Side-chain replacements in a minibinder against a Kordiimonadales cupin domain-containing protein

Target sequence: MIGIEEIARKLQMEPHPEGGFYKRTYCSDVKLEGGKRGTASAIYFILPSGLQSRWHTTDGDELWFWHAGSPLDLLVANAEGKASKTIKLGNDFMGNEVLQFTVPARHWQAARCAGQNANDWTLVSCVVSPEFQFEGFVMAEEGWTPSL

Starting binder sequence: MSLDEILKDPKKLKKFQDQFGGRLKSLKKIGDKFEFRFKASPDSDNEEDDEIYRGKFKDQKALLSALARSGIFDDSEEDRKLYRRLLKALKAQ

The two are predicted to dock like this:
Amino acid sequence: MIGIEEIARKLQMEPHPEGGFYKRTYCSDVKLEGGKRGTASAIYFILPSGLQSRWHTTDGDELWFWHAGSPLDLLVANAEGKASKTIKLGNDFMGNEVLQFTVPARHWQAARCAGQNANDWTLVSCVVSPEFQFEGFVMAEEGWTPSL
Amino acid sequence: MSLDEILKDPKKLKKFQDQFGGRLKSLKKIGDKFEFRFKASPDSDNEEDDEIYRGKFKDQKALLSALARSGIFDDSEEDRKLYRRLLKALKAQ
């Protein structure tokens, strides 16, 4: 398996504050009616095993697309931070993995690579529609988790 | 360190602003949100080109995560260096 840092160099990605690497790959020039907000934005995101991103919400729908590597545990909860569950993203679409999943606006989400080995990673795209906005982003405090 | 603690202490605020290499013109709190005013470039004097960002952020990791996804740092060498400097400053805490 190719190492995560080699992939990040090839895809021109930067370190992410939560760990792993990201690259903003798209922001639509098509705008919502009456405003400056684009209809969508997208990033590549690669997450090594042994890390979980912090829980967050966006004010748009966030679509996750699995591309390569290990399966990803996509952790989700409702807007109240309850009813948490795990969606497994991966290539086993004939089994119990899905290739993509949509987290509705204002619902909580976090991710971790489900790989068993220290050098495992997961590569995904994340698309937010409408475009990711600073003002619509909420990140939970360190250590916070939703309830069941 | 929280952004509220940074705003209360002029020395911490100056250190925080300096990390942005002259891009951050002002930071203030309006209600429960923080307002950031950024220059379009380090050399810009045209206030009409300033970018205004508002959000609820309790710590600098959350802020930097939002900045990373917002697209304020483009692919230029200047912005990549600035972003990496901010990331290093975050890790030093």

The site combines an aromatic patch (target Phe132, Phe134 and Phe137, with Met139 nearby), a stretch from target Glu14 to Glu18 together with Tyr22, and scattered charges such as target Arg24, Arg54, Glu62 and Glu135. The 93-residue binder meets it mainly through helices 3 and 4, strand 3 and adjoining loops. All structures and binding effects described here are computational predictions, not experimental measurements.

Each variant is made from, and compared with, the incumbent, the best design up to that point. Replacements are always in the binder, and target residues are labelled as such.

Variant 1. Alanine 68 to tryptophan is paired with aspartate 75 to glutamate. Ala68, in helix 3, touches target Tyr22 and hydrogen-bonds to it through the backbone, while loop residue Asp75 forms a salt bridge with target Lys23. Predicted affinity is essentially unchanged, and the starting design remains the incumbent. Trp68 lies against target Glu14 and Tyr22 without the hydrogen bond, and Glu75 keeps the bridge. There seems to be room for the large ring, but no net benefit.

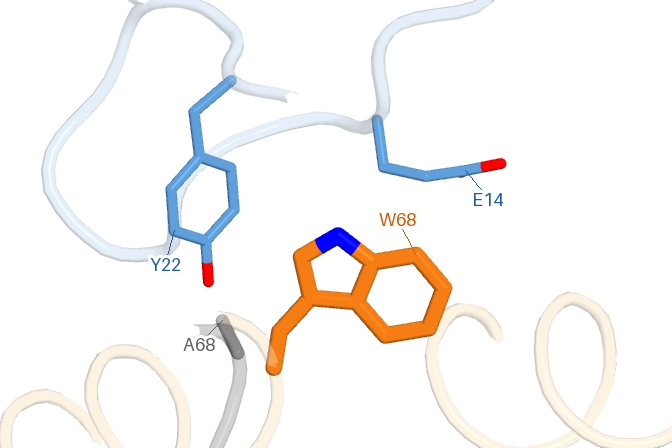
Alanine 68 to tryptophan beside target Glu14 and Tyr22, with the old side chain gray, the new one orange and target residues blue. Throughout, dashed lines are the polar contacts of just the one model drawn; the text counts only contacts that most of the models share.

Variant 2. Alanine 66 to tyrosine comes with arginine 84 to histidine. Ala66, in helix 3, faces target Phe134 and Phe137; Arg84, in helix 4, pairs with target Glu14. Predicted affinity falls sharply. Tyr66 additionally reaches target Phe132 and His84 hydrogen-bonds to target Glu14, but binder Ser65 and Leu67 lose their contacts with the aromatic patch. The bulky ring may wedge the helix away, although the lost salt bridge could also contribute.

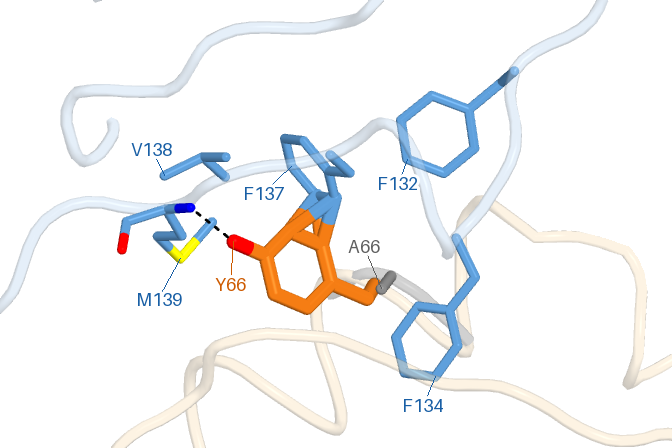
Alanine 66 to tyrosine near target Phe132, Phe134 and Phe137.

Variant 3. The replacements are tyrosine 53 to isoleucine, in strand 3 against target Phe134, and leucine 64 to threonine, in helix 3 against target Pro17. The pair lowers predicted affinity. Both new residues keep their partners, but binder Phe36 leaves target Phe134 and Asp75 loses its salt bridge. Smaller, β-branched side chains may support the surrounding packing less well.

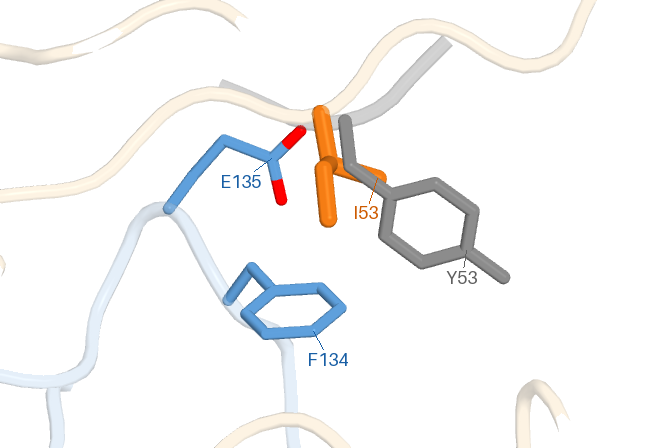
Tyrosine 53 to isoleucine beside target Phe134 and Glu135.

Variant 4. Helix 3 receives leucine 64 to asparagine, alanine 66 to leucine and arginine 69 to leucine. Leu64 rests on target Pro17 and Ala66 on the aromatic patch. Arg69 bridges to target Glu62, touches target Ile43 and Phe132, and makes a backbone hydrogen bond to target Arg24. Predicted affinity drops steeply, and the binder cannot be placed reliably. Lost charge pairing, crowding at position 66 and a polar group against proline are all possible causes.

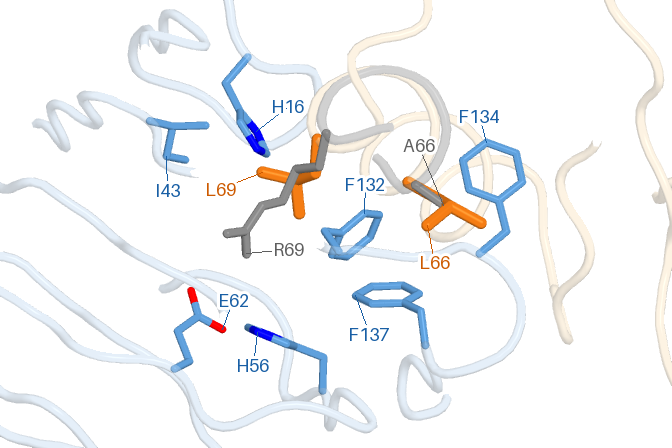
Arginine 69 to leucine and alanine 66 to leucine, with target Glu62, Phe132, Phe134 and Phe137.

Variant 5. Lysine 61 to leucine, serine 65 to isoleucine and alanine 66 to glycine all fall in helix 3. Lys61 touches target Glu18 but sits near the like charge of target Arg54; Ser65 meets target Phe137, and Ala66 meets target Phe134 and Phe137. Predicted affinity rises, and this variant becomes the incumbent. Ile65 spans target His16, Pro17, Glu18, Phe137 and Met139, Leu61 covers target Pro17 and Glu18, and Gly66 only grazes the patch. Binder Asp74 gains a bridge to target Arg24 as Asp75 and Arg80 lose theirs. Better nonpolar burial and relief of repulsion are plausible reasons, though the three replacements cannot be separated.

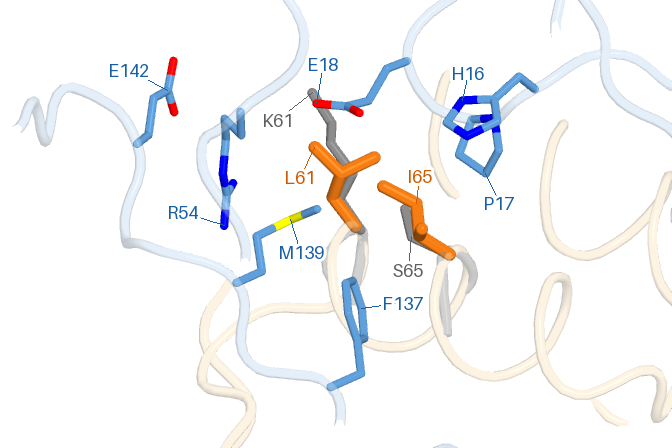
Serine 65 to isoleucine and lysine 61 to leucine among target His16, Pro17, Glu18, Arg54, Phe137 and Met139.

Variant 6. Leucine 63 to methionine alters a helix 3 contact with target Phe134, and arginine 84 to tyrosine alters the partner of target Glu14. Predicted affinity holds level, so the incumbent stands. Met63 hardly reaches the ring, while Tyr84 hydrogen-bonds to target Glu14 and lies against target Pro15. The salt bridge appears replaceable, which points toward Tyr66 as the larger problem in variant 2.

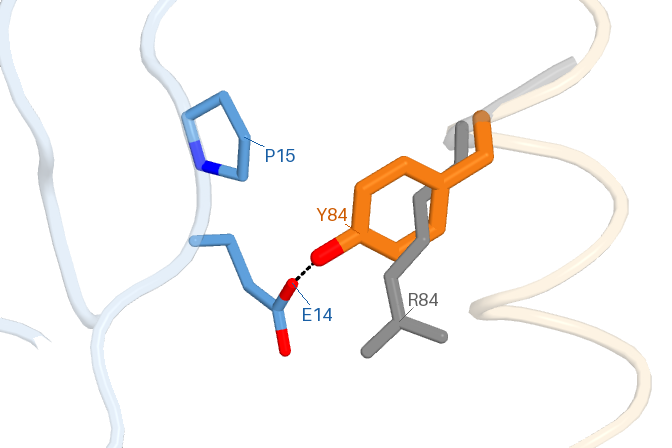
Arginine 84 to tyrosine beside target Glu14 and Pro15.

Variant 7. Leucine 63 to alanine shortens the same contact with target Phe134. It is joined by aspartate 9 to asparagine, in a loop, and aspartate 79 to lysine, in helix 4, neither position having a steady target contact. No appreciable change in predicted affinity follows. Ala63 only brushes target Phe134 and the other two stay clear of the target, suggesting that Leu63 contributes little.

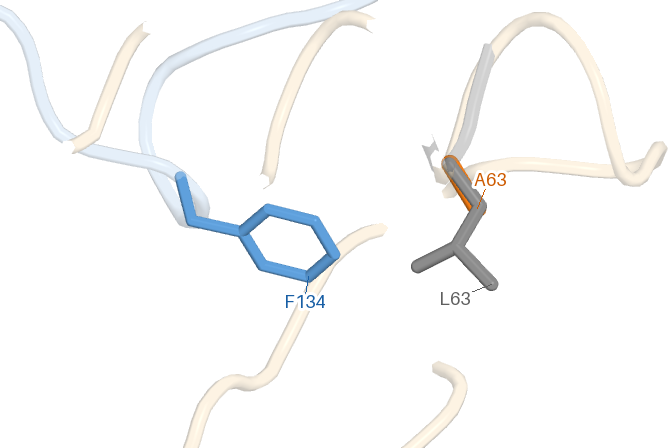
Leucine 63 to alanine beside target Phe134.

Variant 8. This variant combines leucine 64 to lysine, alanine 68 to glycine and tyrosine 83 to glutamine. Leu64 touches target Pro17 and Ala68 touches target Tyr22. Tyr83, in helix 4, lies across target Glu14, Pro17 and Tyr22 and hydrogen-bonds to the backbone of target Pro15. Predicted affinity falls. Lys64 and Gly68 scarcely meet their partners, and Gln83 makes only a hydrogen bond to target Tyr22. Thinner nonpolar cover over this region is the likely cost.

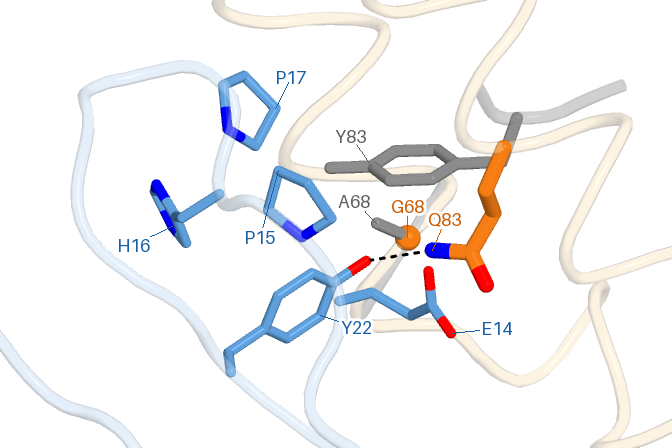
Tyrosine 83 to glutamine and alanine 68 to glycine, with target Glu14, Pro15, Pro17 and Tyr22.

Variant 9. Two loops are altered, by phenylalanine 57 to proline and aspartate 75 to glycine. Phe57 contacts target Phe134 and Phe137, whereas Asp75 has no steady partner in the incumbent. Predicted affinity rises, and both replacements are carried forward. Pro57 retains only target Phe134, and Gly75 stays clear. Binder Leu61 now reaches target Met139, Ser70 hydrogen-bonds to the backbone of target Phe134, and Lys58 trades its salt bridge with target Glu141 for packing. Altered loop geometry may seat helix 3 better, but the contacts do not settle the cause.

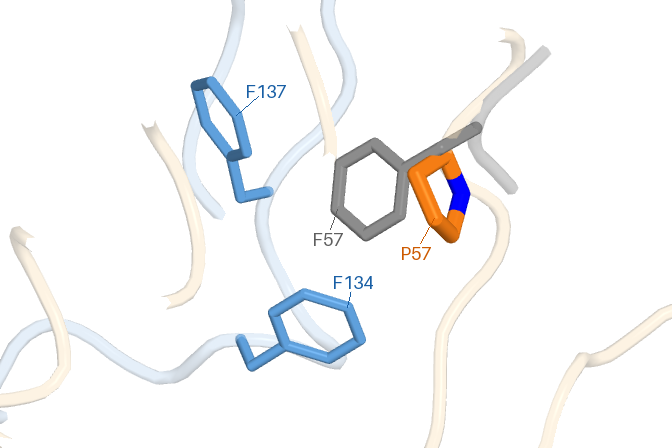
Phenylalanine 57 to proline beside target Phe134 and Phe137.

Variant 10. Arginine 23 to tyrosine, aspartate 59 to asparagine and leucine 63 to alanine are introduced together. In the binder's loops, Arg23 has no steady target contact and Asp59 pairs with target Arg54; Leu63 touches target Phe134. A large fall in predicted affinity results, with no dependable binding arrangement. Since Ala63 is tolerated in variant 7, suspicion turns to the neutralized Asp59, although Tyr23 could affect the binder's fold.

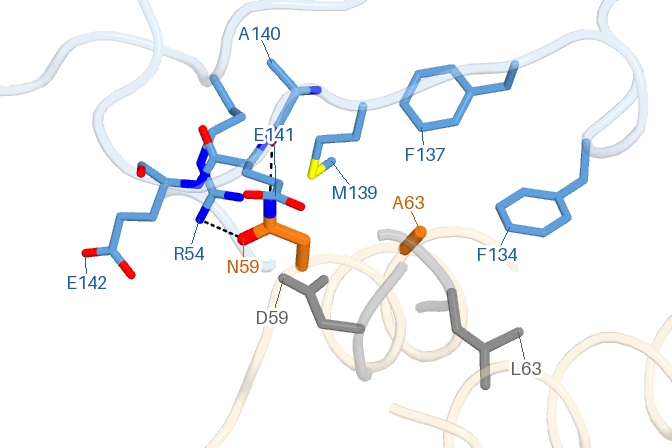
Aspartate 59 to asparagine and leucine 63 to alanine, with target Arg54, Phe134 and Met139.

Variant 11. Leucine 67 to methionine changes a helix 3 residue resting on target Phe134, and arginine 80 to asparagine changes a helix 4 residue that only skims target Glu14. Predicted affinity falls markedly. Asn80 hydrogen-bonds to target Glu14, but Met67, Phe36 and Pro57 all lose target Phe134, and the Asp59 bridge breaks. Leu67 may hold together the pocket that receives this ring.

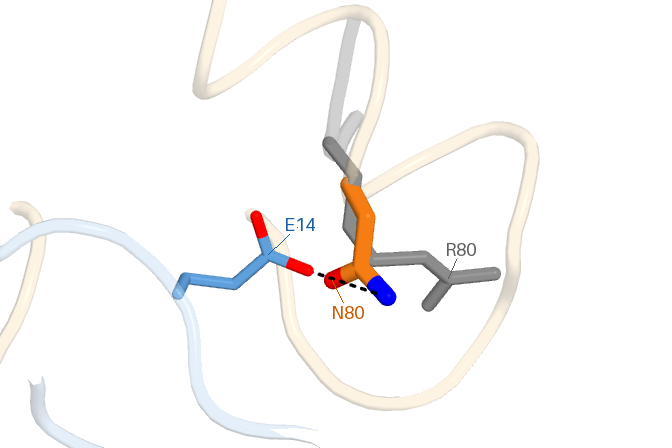
Arginine 80 to asparagine beside target Glu14.

Variant 12. Glutamate 48 to aspartate, in a loop without steady target contact, accompanies leucine 61 to alanine, at a position covering target Pro17, Glu18 and Met139. Predicted affinity stays about the same, and the incumbent is kept. Asp48 remains uninvolved, and Ala61 merely grazes target Arg54. Leucine's packing thus seems dispensable; any benefit at this position in variant 5 may come from removing the lysine.

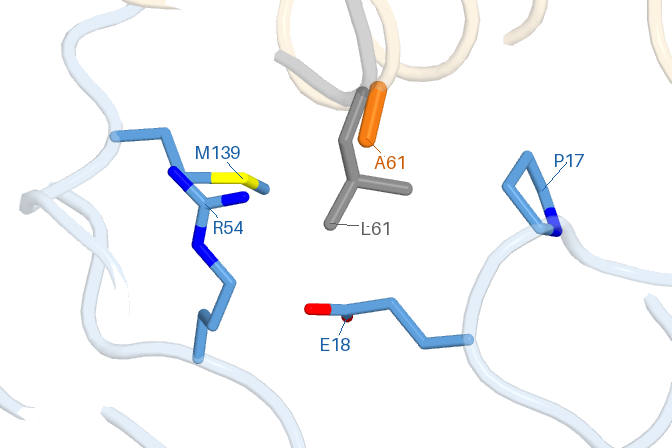
Leucine 61 to alanine among target Pro17, Glu18, Arg54 and Met139.

Variant 13. The replacements are leucine 64 to valine, leucine 67 to phenylalanine and tyrosine 83 to isoleucine. The leucines touch target Pro17 and Phe134, respectively, and Tyr83 spans target Glu14, Pro15, Pro17 and Tyr22. The combination lowers predicted affinity sharply. Val64 and Phe67 keep their partners, but Ile83 touches only target Glu14. As in variant 8, losing tyrosine's ring and hydroxyl probably matters, and the other two may fit less well despite remaining in contact.

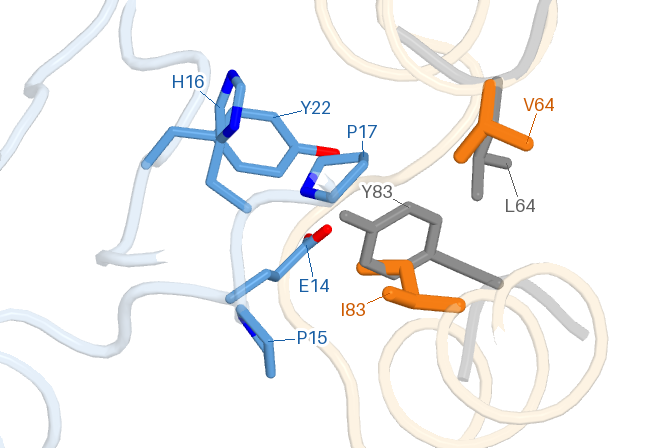
Tyrosine 83 to isoleucine and leucine 64 to valine, with target Glu14, Pro15, Pro17 and Tyr22.

Variant 14. Alanine 62 to lysine and arginine 69 to lysine, in helix 3, join leucine 87 to methionine, in helix 4. Binder Ala62 touches target Met139, Arg69 engages target Glu62 and Phe132, and Leu87 covers target Pro15 and Pro17. Predicted affinity falls steeply, and the modelled placement becomes uncertain. Lysine may lack the reach and flat guanidinium group needed at position 69, or may crowd target Met139 from position 62.

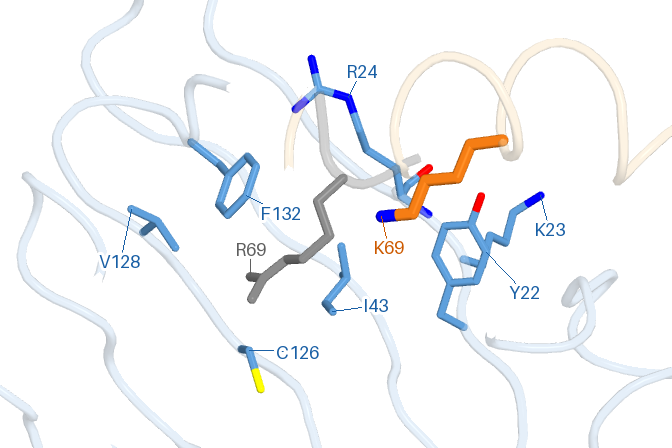
Arginine 69 to lysine, overlaid on the incumbent's pose, near target Tyr22, Arg24, Ile43 and Phe132.

Variant 15. Aspartate 59 to tyrosine, glycine 66 to tryptophan and arginine 69 to leucine are combined. Asp59 and Arg69 bridge to target Arg54 and Glu62, respectively, and Gly66 lightly touches the aromatic patch. There is a large drop in predicted affinity, and no trustworthy complex emerges. Removing both charges while adding bulk at position 66 offers several explanations, none isolated.

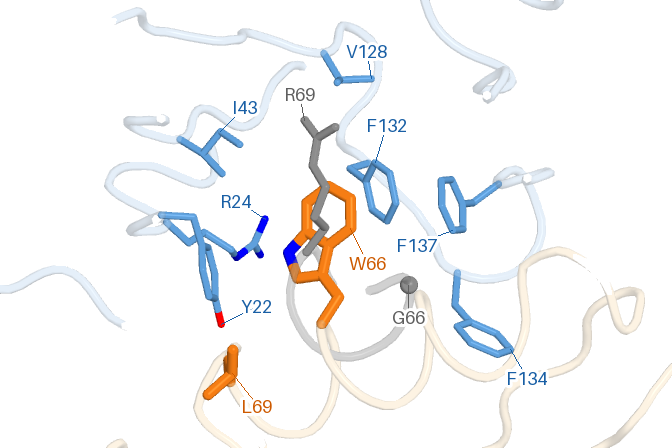
Arginine 69 to leucine and glycine 66 to tryptophan, overlaid on the incumbent's pose, near target Phe132, Phe134 and Phe137.

Variant 16. Aspartate 59 to glutamate and aspartate 74 to asparagine alter the loop partners of target Arg54 and Arg24, while leucine 87 to phenylalanine alters the cover over target Pro15 and Pro17. Predicted affinity falls far below the incumbent's. Glu59 keeps its bridge, Asn74 substitutes a hydrogen bond to the backbone of target Arg24, and Phe87 keeps both prolines, but binder Tyr83 loses target Pro17. Crowding by Phe87 or the lost charge at position 74 may contribute, though such modest contact changes do not explain the size of the fall.

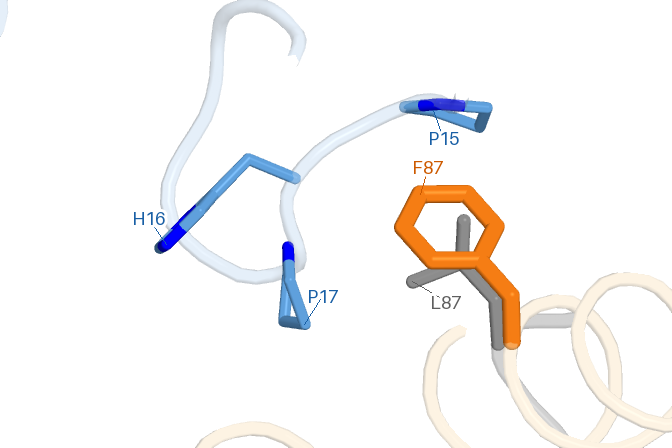
Leucine 87 to phenylalanine beside target Pro15, His16 and Pro17.

Variant 17. Alanine 68 to tyrosine is paired with arginine 69 to tyrosine. Ala68 touches target Tyr22, and Arg69 engages target Glu62 and Phe132. Predicted affinity falls. Tyr68 contacts target Glu14 and Tyr22, while Tyr69 hydrogen-bonds to target His16 and nestles among target Tyr22, Phe132 and Phe137. Because position 68 tolerates a large ring in variant 1, the likelier cause is the lost salt bridge, for which aromatic packing apparently does not compensate.

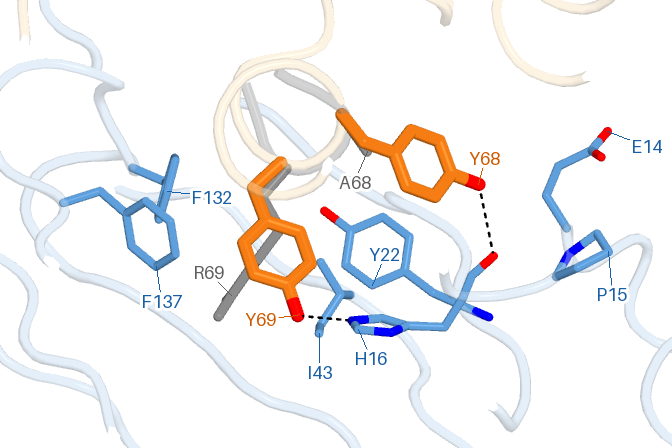
Arginine 69 to tyrosine and alanine 68 to tyrosine, with target Glu14, His16, Tyr22, Phe132 and Phe137.

The best design overall is variant 9, which carries Pro57, Leu61, Ile65, Gly66 and Gly75. Its interface is modelled with confidence, and its predicted affinity exceeds that of the starting design.

Final binder sequence: MSLDEILKDPKKLKKFQDQFGGRLKSLKKIGDKFEFRFKASPDSDNEEDDEIYRGKPKDQLALLIGLARSGIFDGSEEDRKLYRRLLKALKAQ

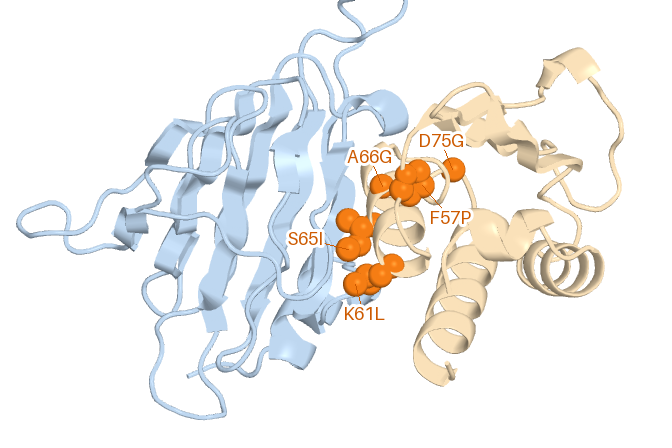
The final complex, with the target pale blue, the binder pale orange and side chains that differ from the start as orange spheres.

The predictions favor a binder that encloses target Phe134 with Phe36, Tyr53, Pro57 and Leu67, and covers the region around target Pro17 with Leu64, Tyr83 and Leu87. Between these regions they favor a branched nonpolar residue at position 65, next to a very small one at 66. The preferred charges are Arg69 opposite target Glu62, Asp59 opposite target Arg54 and, less certainly, Asp74 opposite target Arg24. Binder positions 61, 63, 68 and 84 accept some variation, although lysine is probably best avoided at 61. The predictions disfavor bulk at position 66, loss of Arg69 or Tyr83, and even conservative replacement of Leu64, Leu67 or Leu87. Because every variant changes several residues at once, each of these preferences is an inference.